# Editing an antibody against a Brevibacterium DUF2218 protein

The starting design is an antibody Fv, a pair of heavy and light variable domains, set against a helix, a strand and the N-terminal loop of a DUF2218 domain-containing protein from Brevibacterium. Every structure and binding outcome here is computed, and none is measured.

Target: METPAPNQWNIDRIDEIVFPALQRLLKEGELDGVSIESDGPNLRMLWGRFCVRGERIRVLVSDSYITESLEEAKQRFYEQLQSEIAETTFAWGELRE

Starting design: VH: EVQLVESGGGLVQPGGSLRLSCAASGFSINDASIHWVRQAPGKGLEWVGLIRASIKMTIYDPKFQDRATISADNSKNTAYLQMNSLRAEDTAVYYCARYENSRFAYWGQGTLVTVSS VL: DIQMTQSPSSLSASVGDRVTITCRASRDIGDYLNWYQQKPGKAPKVLIYYADELYEGVPSRFSGSGSGTDYTLTISSLQPEDFATYYCLQTYNISLTFGQGTKVEIK

Computed backbone of the complex, before any changes:
């Protein structure tokens, strides 16, 4: 049996997880940048490091030890990003949708 | 006609910094993923990283994470690669390329960076 | 990182010869494999993507095959303009990684 390795770090998949969530949850001009970074040489976890109106937040994009469909990953990322934004000083307590 | 043109190469001293430009025409960089790939003289191709300009998303090979910065200026339709703490092994031709549909269909002609020791 | 190993590192062949170049990935890459041709002083050009899809405008003497970890580029009848260095590239996951290259010399 030949089962391909998980493609959770495929560029197009990362983009599909991250881009729609940013469009929904942030207003124009609020995002200063995002860097997608692996957690060590084993490529187990992939983190998004966001700078939003000068504040830094971090959200998990992928974890190779967790089985997720693309739709599950998109929903989890969206919810976690939404929660992190609500903890920023500029959007304190706001539930953005 | 899609075109990419790199510039900003030249001779630098070890420990120095360089800023390369990738000027795009025939498309908006805001609609694309722009990658940097380098090639040391007589050696193979090495991926450095990417920017997706529309959301300012960057991804780097970990070897470059701490000293490379990829950015974009949409008003100039140009992507940039800044590299610091240059060493002799950073001597290479640096290419920018547009990534789409799991391939690099469009490349610039490259710009040579020489780091003298 | 997914390591890509090409064989051979170089070869010499005559016009009209059938040439094969192999690329082995350190893990299954699900056919996310490109082949590139690079001539001296020029940028690479994509020949094949998704392991076996011929890029538009590329001569039909080029073909790709393989799956899983083992992939092959074939030139069915070598032409003088085919002397170049050939690279495979995996696009399955970041970091994107190239094979070390195969130099094809015309006798």
């Amino acid at each position: 049996m030949e089962t391909p390795a998980p493609n959770q770090w495929n560029i197009d998949r990362i983009d599909e997880i991250v881009f729609p969530a940013l469009q929904r949850l942030l207003k124009e001009g609020e995002l200063d940048g995002v860097s997608i970074e692996s957690d060590g040489p084993n490529l187990r976890m992939l983190w998004g490091r966001f700078c939003v109106r000068g504040e830094r937040i971090r959200v998990l994009v992928s974890d190779s030890y967790i089985t997720e469909s693309l739709e599950e990953a998109k929903q989890r990322f969206y919810e976690q990003l939404q929660s992190e934004i609500a903890e920023t000083t500029f959007a304190w307590g706001e539930l953005r949708e | 006609e899609v075109q990419l043109v790199e510039s900003g190469g030249g001779l630098v001293q070890p420990g120095g910094s360089l800023r390369l430009s990738c000027a795009a025409s025939g498309f908006s960089i805001n609609d694309a993923s722009i990658h940097w790939v380098r090639q040391a003289p007589g050696k193979g191709l090495e991926w450095v990283g990417l920017i997706r300009a529309s959301i300012k998303m960057t991804i780097y090979d970990p070897k470059f994470q701490d000293r490379a910065t990829i950015s974009a200026d949409n008003s100039k339709n140009t992507a940039y690669l800044q590299m610091n703490s240059l060493r002799a092994e950073d001597t290479a031709v640096y290419y920018c390329a547009r990534y789409e549909n799991s391939r690099f269909a469009y490349w610039g002609q490259g710009t040579l960076v020489t780091v003298s020791s | 990182d997914i390591q890509m190993t090409q064989s051979p590192s170089s070869l010499s062949a005559s016009v009209g010869d059938r040439v094969t170049i192999t690329c082995r990935a350190s893990r299954d890459i699900g056919d996310y494999l490109n082949w590139y041709q690079q001539k001296p002083g020029k940028a690479p050009k994509v020949l094949i993507y998704y392991a076996d899809e011929l890029y538009e405008g590329v001569p039909s003497r080029f073909s790709g095959s393989g799956s899983g970890t083992d992939y092959t580029l074939t030139i069915s009848s070598l032409q003088p303009e085919d002397f170049a260095t050939y690279y495979c590239l995996q696009t399955y996951n970041i970091s994107l990684t190239f094979g070390q290259g195969t130099k094809v010399e015309i006798k």

H: and L: mark the antibody's heavy and light chains, and residues without a prefix belong to the target. Numbering runs sequentially along each chain.

CDR-H2 pairs backbone to backbone with the strand at Val34 and Ile36. It also reaches the helix, where H:Arg52 forms a salt bridge with Asp15 and H:Ile55 rests on Phe19 and Leu22. CDR-L3 follows the loop from Ala5 to Asn10, and both chains surround Ile11. Each mutant is compared with the working design, the best one so far.

## 1. What do H:K56F and L:G30A do?

With H:K56F and L:G30A, the antibody is expected to be a much weaker binder. H:Lys56 hydrogen bonds to Val34 through its backbone, while L:Gly30 in CDR-L1 has no steady contact. The mutant finds no reliable pose. Either edit might disturb the shape of its loop, but their effects cannot be separated.

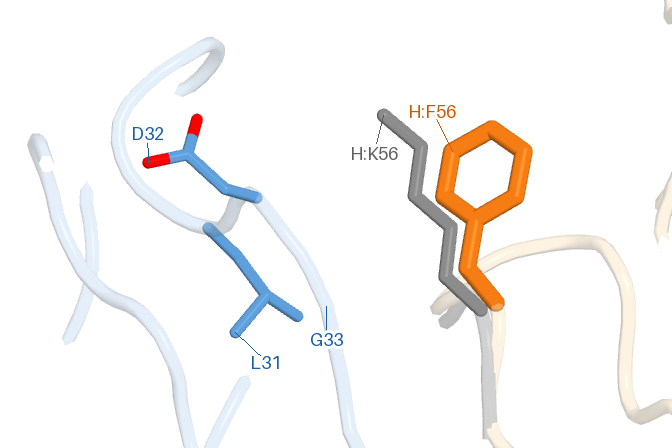
H:K56F near Leu31, Asp32 and Gly33, with the old side chain in gray, the new one in orange and target residues in blue. These views use one predicted model apiece and draw its polar contacts as dashes; the description keeps to bonds found in a majority of the models.

## 2. What happens with H:R52A?

H:R52A is expected to make a far weaker binder. Alanine has neither the charge nor the reach to replace the salt bridge to Asp15, and no dependable pose remains. This lone edit suggests that the arginine anchors CDR-H2 on the helix.

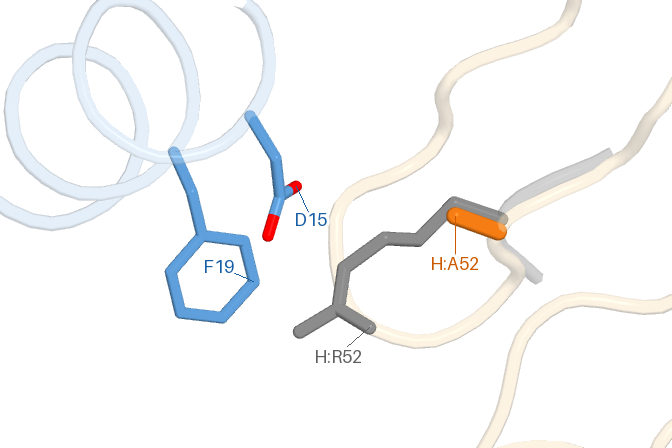
H:R52A with Asp15 and Phe19.

## 3. How does L:T91S fare?

The L:T91S mutant is expected to be a weaker binder. Serine keeps the backbone hydrogen bond that threonine makes to Asn10, so the contacts do not explain the drop. Threonine's extra methyl group may help hold CDR-L3 in shape.

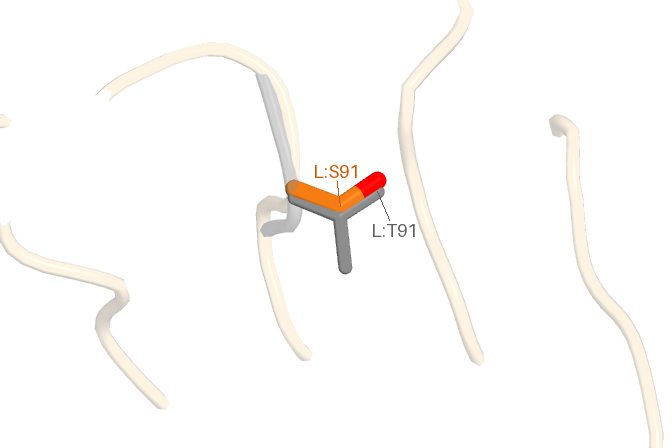
L:T91S, with no target residue close enough to be drawn.

## 4. What comes of H:I55L and L:R27T?

Together, H:I55L and L:R27T give what is expected to be a weaker binder. Leucine branches farther from the backbone than isoleucine, and here it keeps Phe19 but loses Leu22. In CDR-L1, threonine gives up the arginine's faint touch on Ala5.

Elsewhere, H:Met57 leaves Ile14, and L:Asn93 loses its hydrogen bonds to the backbone of Trp9 and Asn10. Either edit could be responsible.

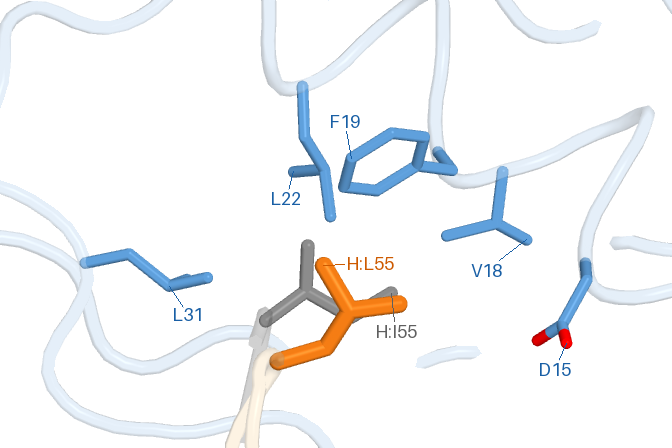
H:I55L with Val18, Phe19, Leu22 and Leu31.

## 5. Where do H:S33I and H:Y99W lead?

H:S33I with H:Y99W is expected to be a stronger binder. In CDR-H1, serine has no steady contact, whereas the larger isoleucine packs against Asp15. In CDR-H3, tryptophan keeps tyrosine's contact with Ile11 and extends to Asp12, adding packing and a hydrogen bond. Its broad ring and NH donor plausibly suit a spot where hydrophobic and acidic residues meet.

H:Arg52 also gains Phe19, and H:Met57 trades Ile14 for Asp15 and Val18. The credit belongs to the pair, and both edits enter the working design.

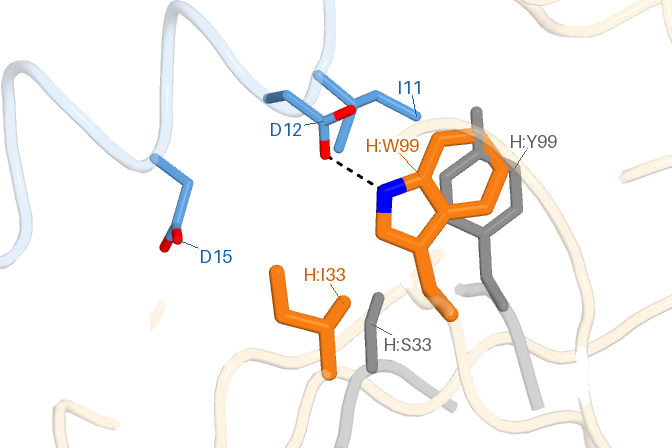
H:S33I and H:Y99W with Ile11, Asp12 and Asp15.

## 6. What do H:M57E and L:R27K change?

A much weaker binder is expected from H:M57E and L:R27K, and the mutant has no convincing pose. H:Met57 lies between helix and strand, against Asp15, Val18, Val34 and Ile36. Glutamate would bring a negative charge into a mostly oily pocket beside another acid. That seems the likelier cause, since L:Arg27 has no steady contact and lysine keeps its charge, though neither edit is tested alone.

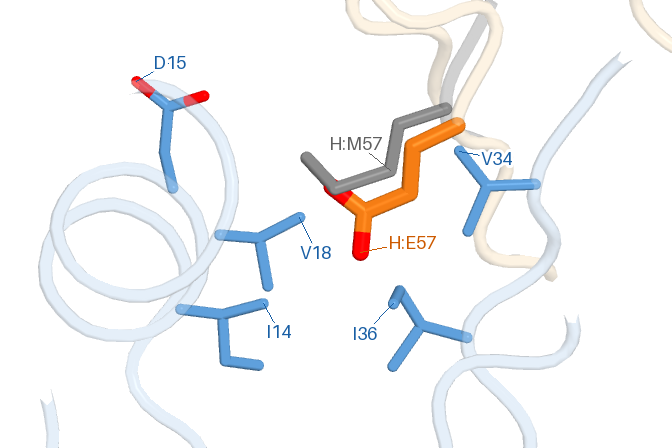
H:M57E with Asp15, Val18, Val34 and Ile36.

## 7. How about H:I33V and H:I59G?

Combining H:I33V and H:I59G is expected to yield a far weaker binder. Valine shortens the side chain lying on Asp15, and glycine removes the one covering Ile14 and Ile36 while loosening the backbone. No reliable pose emerges, perhaps because packing thins in both places.

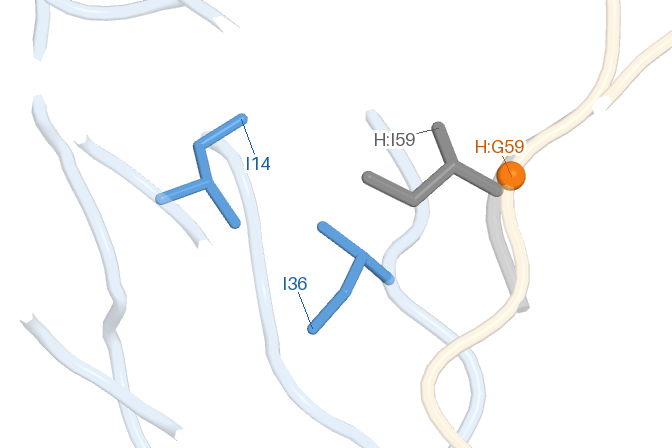
H:I59G with Ile14 and Ile36.

## 8. What follows from H:W99Y and L:Y32R?

The mutant carrying H:W99Y and L:Y32R is expected to be a much weaker binder. The restored tyrosine only grazes Ile11 and Asp12, without tryptophan's hydrogen bond. In CDR-L1, L:Tyr32 hydrogen bonds to Asn7, but arginine finds no steady partner.

H:Ser102 also loses its hydrogen bonds to Asp12, and H:Ile33 leaves Asp15, although H:Arg52 gains packing there. With both chains edited, the loss cannot be assigned to the reversion alone.

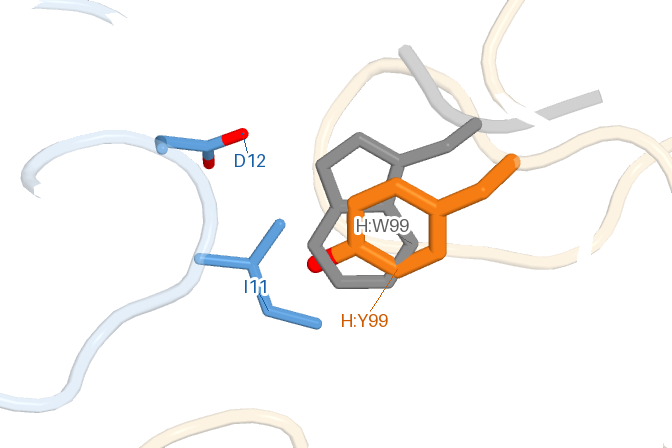
H:W99Y with Ile11 and Asp12.

## 9. What does H:I55V do?

H:I55V is expected to bind about as well as the working design. Valine drops isoleucine's contact with Leu31 but holds Phe19 and Leu22, and H:Arg52 gains packing on Asp15. A smaller side chain with the same branching near the backbone appears sufficient for this hydrophobic patch. The working design keeps isoleucine.

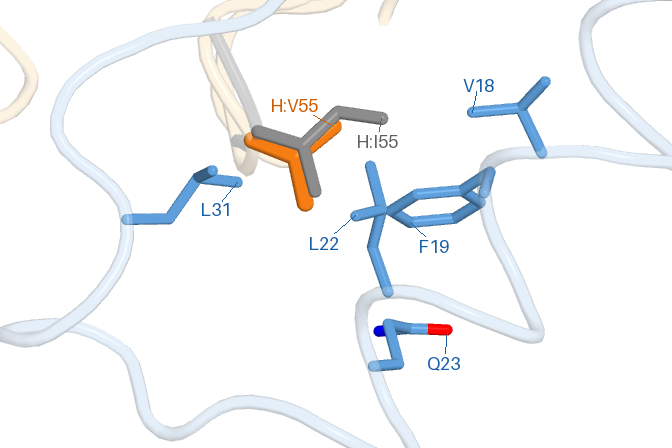
H:I55V with Phe19, Leu22 and Leu31.

## 10. How do H:I55P and L:D28T fare?

H:I55P plus L:D28T is expected to be a far weaker binder. H:Ile55 covers Phe19, Leu22 and Leu31, while L:Asp28 has no steady contact in the working design. The mutant settles into no trustworthy pose. Proline may distort CDR-H2 just before it pairs with the strand, though the light-chain edit could contribute.

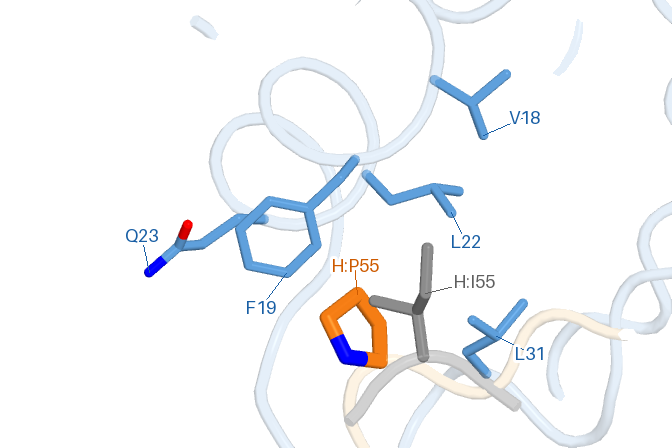
H:I55P with Phe19, Leu22 and Leu31.

## 11. What happens with H:R52G?

A much weaker binder is expected with H:R52G. Arginine bridges to Asp15 and lies on Phe19, whereas glycine makes no steady contact. H:Ser54 picks up Phe19, but H:Ile33 loses Asp15, H:Trp99 loses Ile11, and H:Lys56 no longer bonds to Val34. As with alanine, the result points to arginine holding the surrounding interface in place.

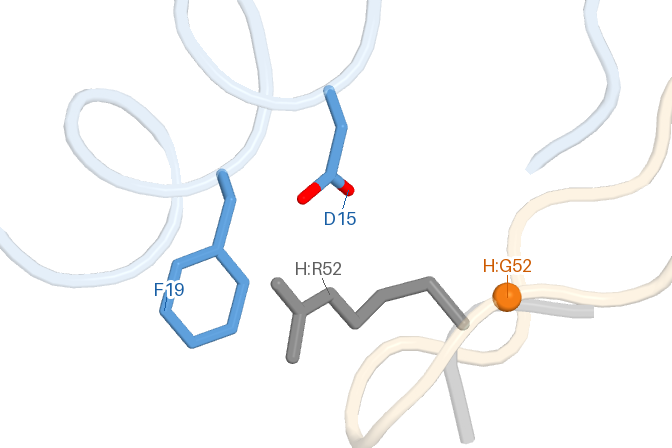
H:R52G with Asp15 and Phe19.

## 12. What comes of H:S102N?

H:S102N is expected to produce a stronger binder. Serine in CDR-H3 bonds to Asp12 through both backbone and side chain. Asparagine keeps the backbone bond and turns its longer amide side chain to Asn10, which may help by tying CDR-H3 to both helix and loop.

Packing grows between H:Arg52 and Asp15, L:Tyr32 and Asn10, and L:Tyr92 and Trp9. In exchange, H:Ile59 leaves Ile14, L:Ile94 leaves Ile11, and L:Asn93 loses its bond to Trp9. The edit joins the working design.

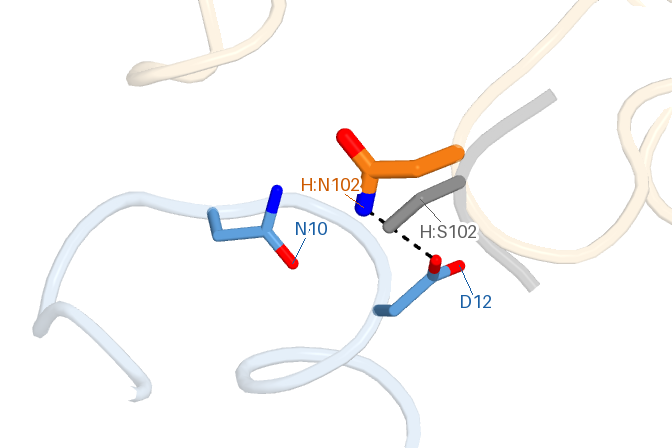
H:S102N with Asn10 and Asp12.

## 13. Where do H:T58Y and H:W99R lead?

With H:T58Y and H:W99R, the expectation is a far weaker binder, and no reliable pose is found. H:Thr58 pairs with the backbone of Val34 and Ile36, and its hydroxyl also bonds to Val34, a short reach that tyrosine is unlikely to copy. Arginine might complement Asp12 but lacks tryptophan's broad face for Ile11. Either change could explain the result.

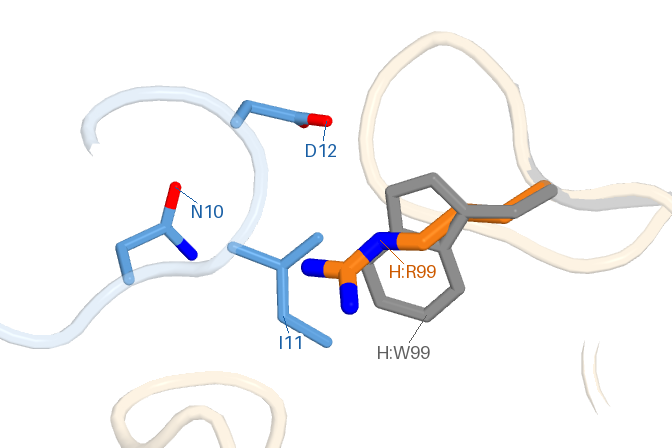
H:W99R with Asn10, Ile11 and Asp12.

## 14. What do H:I33M and H:R52S change?

The pairing of H:I33M and H:R52S is expected to be a much weaker binder. Methionine keeps Asp15 and adds Ile11, but serine merely brushes Asp15, without the salt bridge or Phe19 packing. H:Asn102 and L:Tyr32 lose their contacts with Asn10, while the light chain gains some at Pro4 and Ala5. Given the alanine and glycine results, losing arginine is the probable cause.

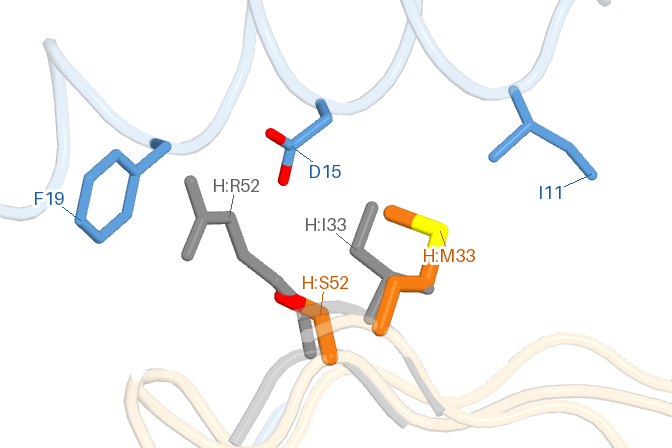
H:I33M and H:R52S with Ile11, Asp15 and Phe19.

## 15. How about L:G30Q and L:D52L?

L:G30Q and L:D52L leave predicted binding roughly unchanged. Glycine skims Pro4, and glutamine touches Ala5 and Asn7 just as lightly. In CDR-L2, leucine loses aspartate's contact with Met1. These contacts near the target's tip seem to matter little, and neither edit is kept.

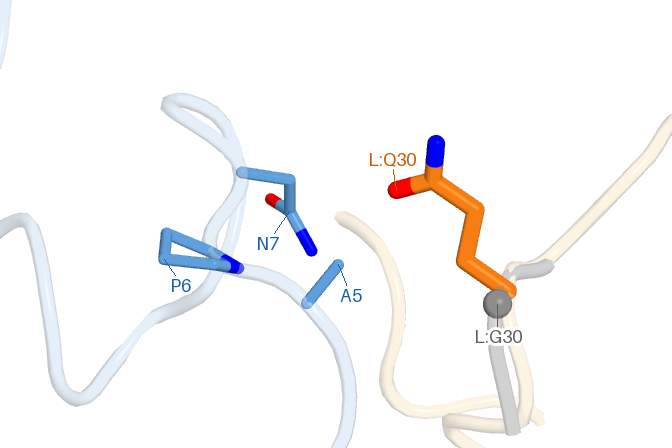
L:G30Q with Ala5, Pro6 and Asn7.

## What does this target want from a binder?

The best design overall is mutant 12, carrying H:S33I, H:Y99W and H:S102N. It has a confidently modelled interface and is expected to be a much stronger binder than the starting design.

Final design: VH: EVQLVESGGGLVQPGGSLRLSCAASGFSINDAIIHWVRQAPGKGLEWVGLIRASIKMTIYDPKFQDRATISADNSKNTAYLQMNSLRAEDTAVYYCARWENNRFAYWGQGTLVTVSS VL: DIQMTQSPSSLSASVGDRVTITCRASRDIGDYLNWYQQKPGKAPKVLIYYADELYEGVPSRFSGSGSGTDYTLTISSLQPEDFATYYCLQTYNISLTFGQGTKVEIK

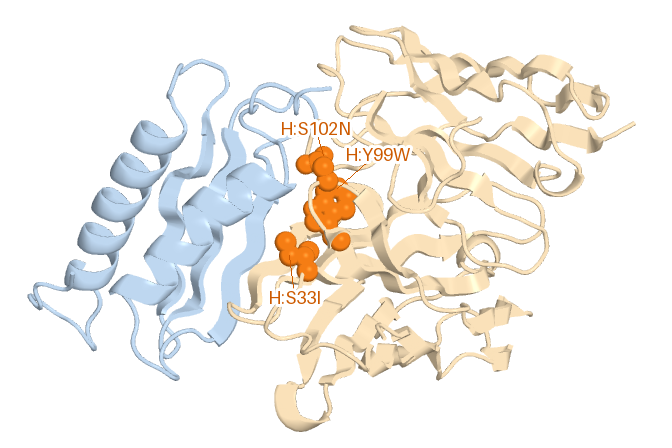
The final complex, with the target in pale blue, the binder in pale orange and side chains that differ from the start as orange spheres.

On the helix, the predictions favor H:Arg52 for its charge and reach toward Asp15, and isoleucine or valine at H:55 over Phe19 and Leu22. They favor H:Ile33 and H:Trp99 together across Ile11, Asp12 and Asp15, with the amide of H:Asn102 facing Asn10.

Along the strand, the favored design keeps the backbone pairing of H:Lys56 and H:Thr58, with hydrophobic side chains at H:57 and H:59. Along the N-terminal loop, it keeps L:Thr91, the aromatic L:Tyr32 and L:Tyr92, and the backbone bond from L:Ile94 to Trp9.

The predictions argue most clearly against a small residue at H:52, and also against serine at L:91. Proline at H:55, an acid at H:57, glycine at H:59, and arginine at H:99 or L:32 look risky too, although each appears only alongside another edit.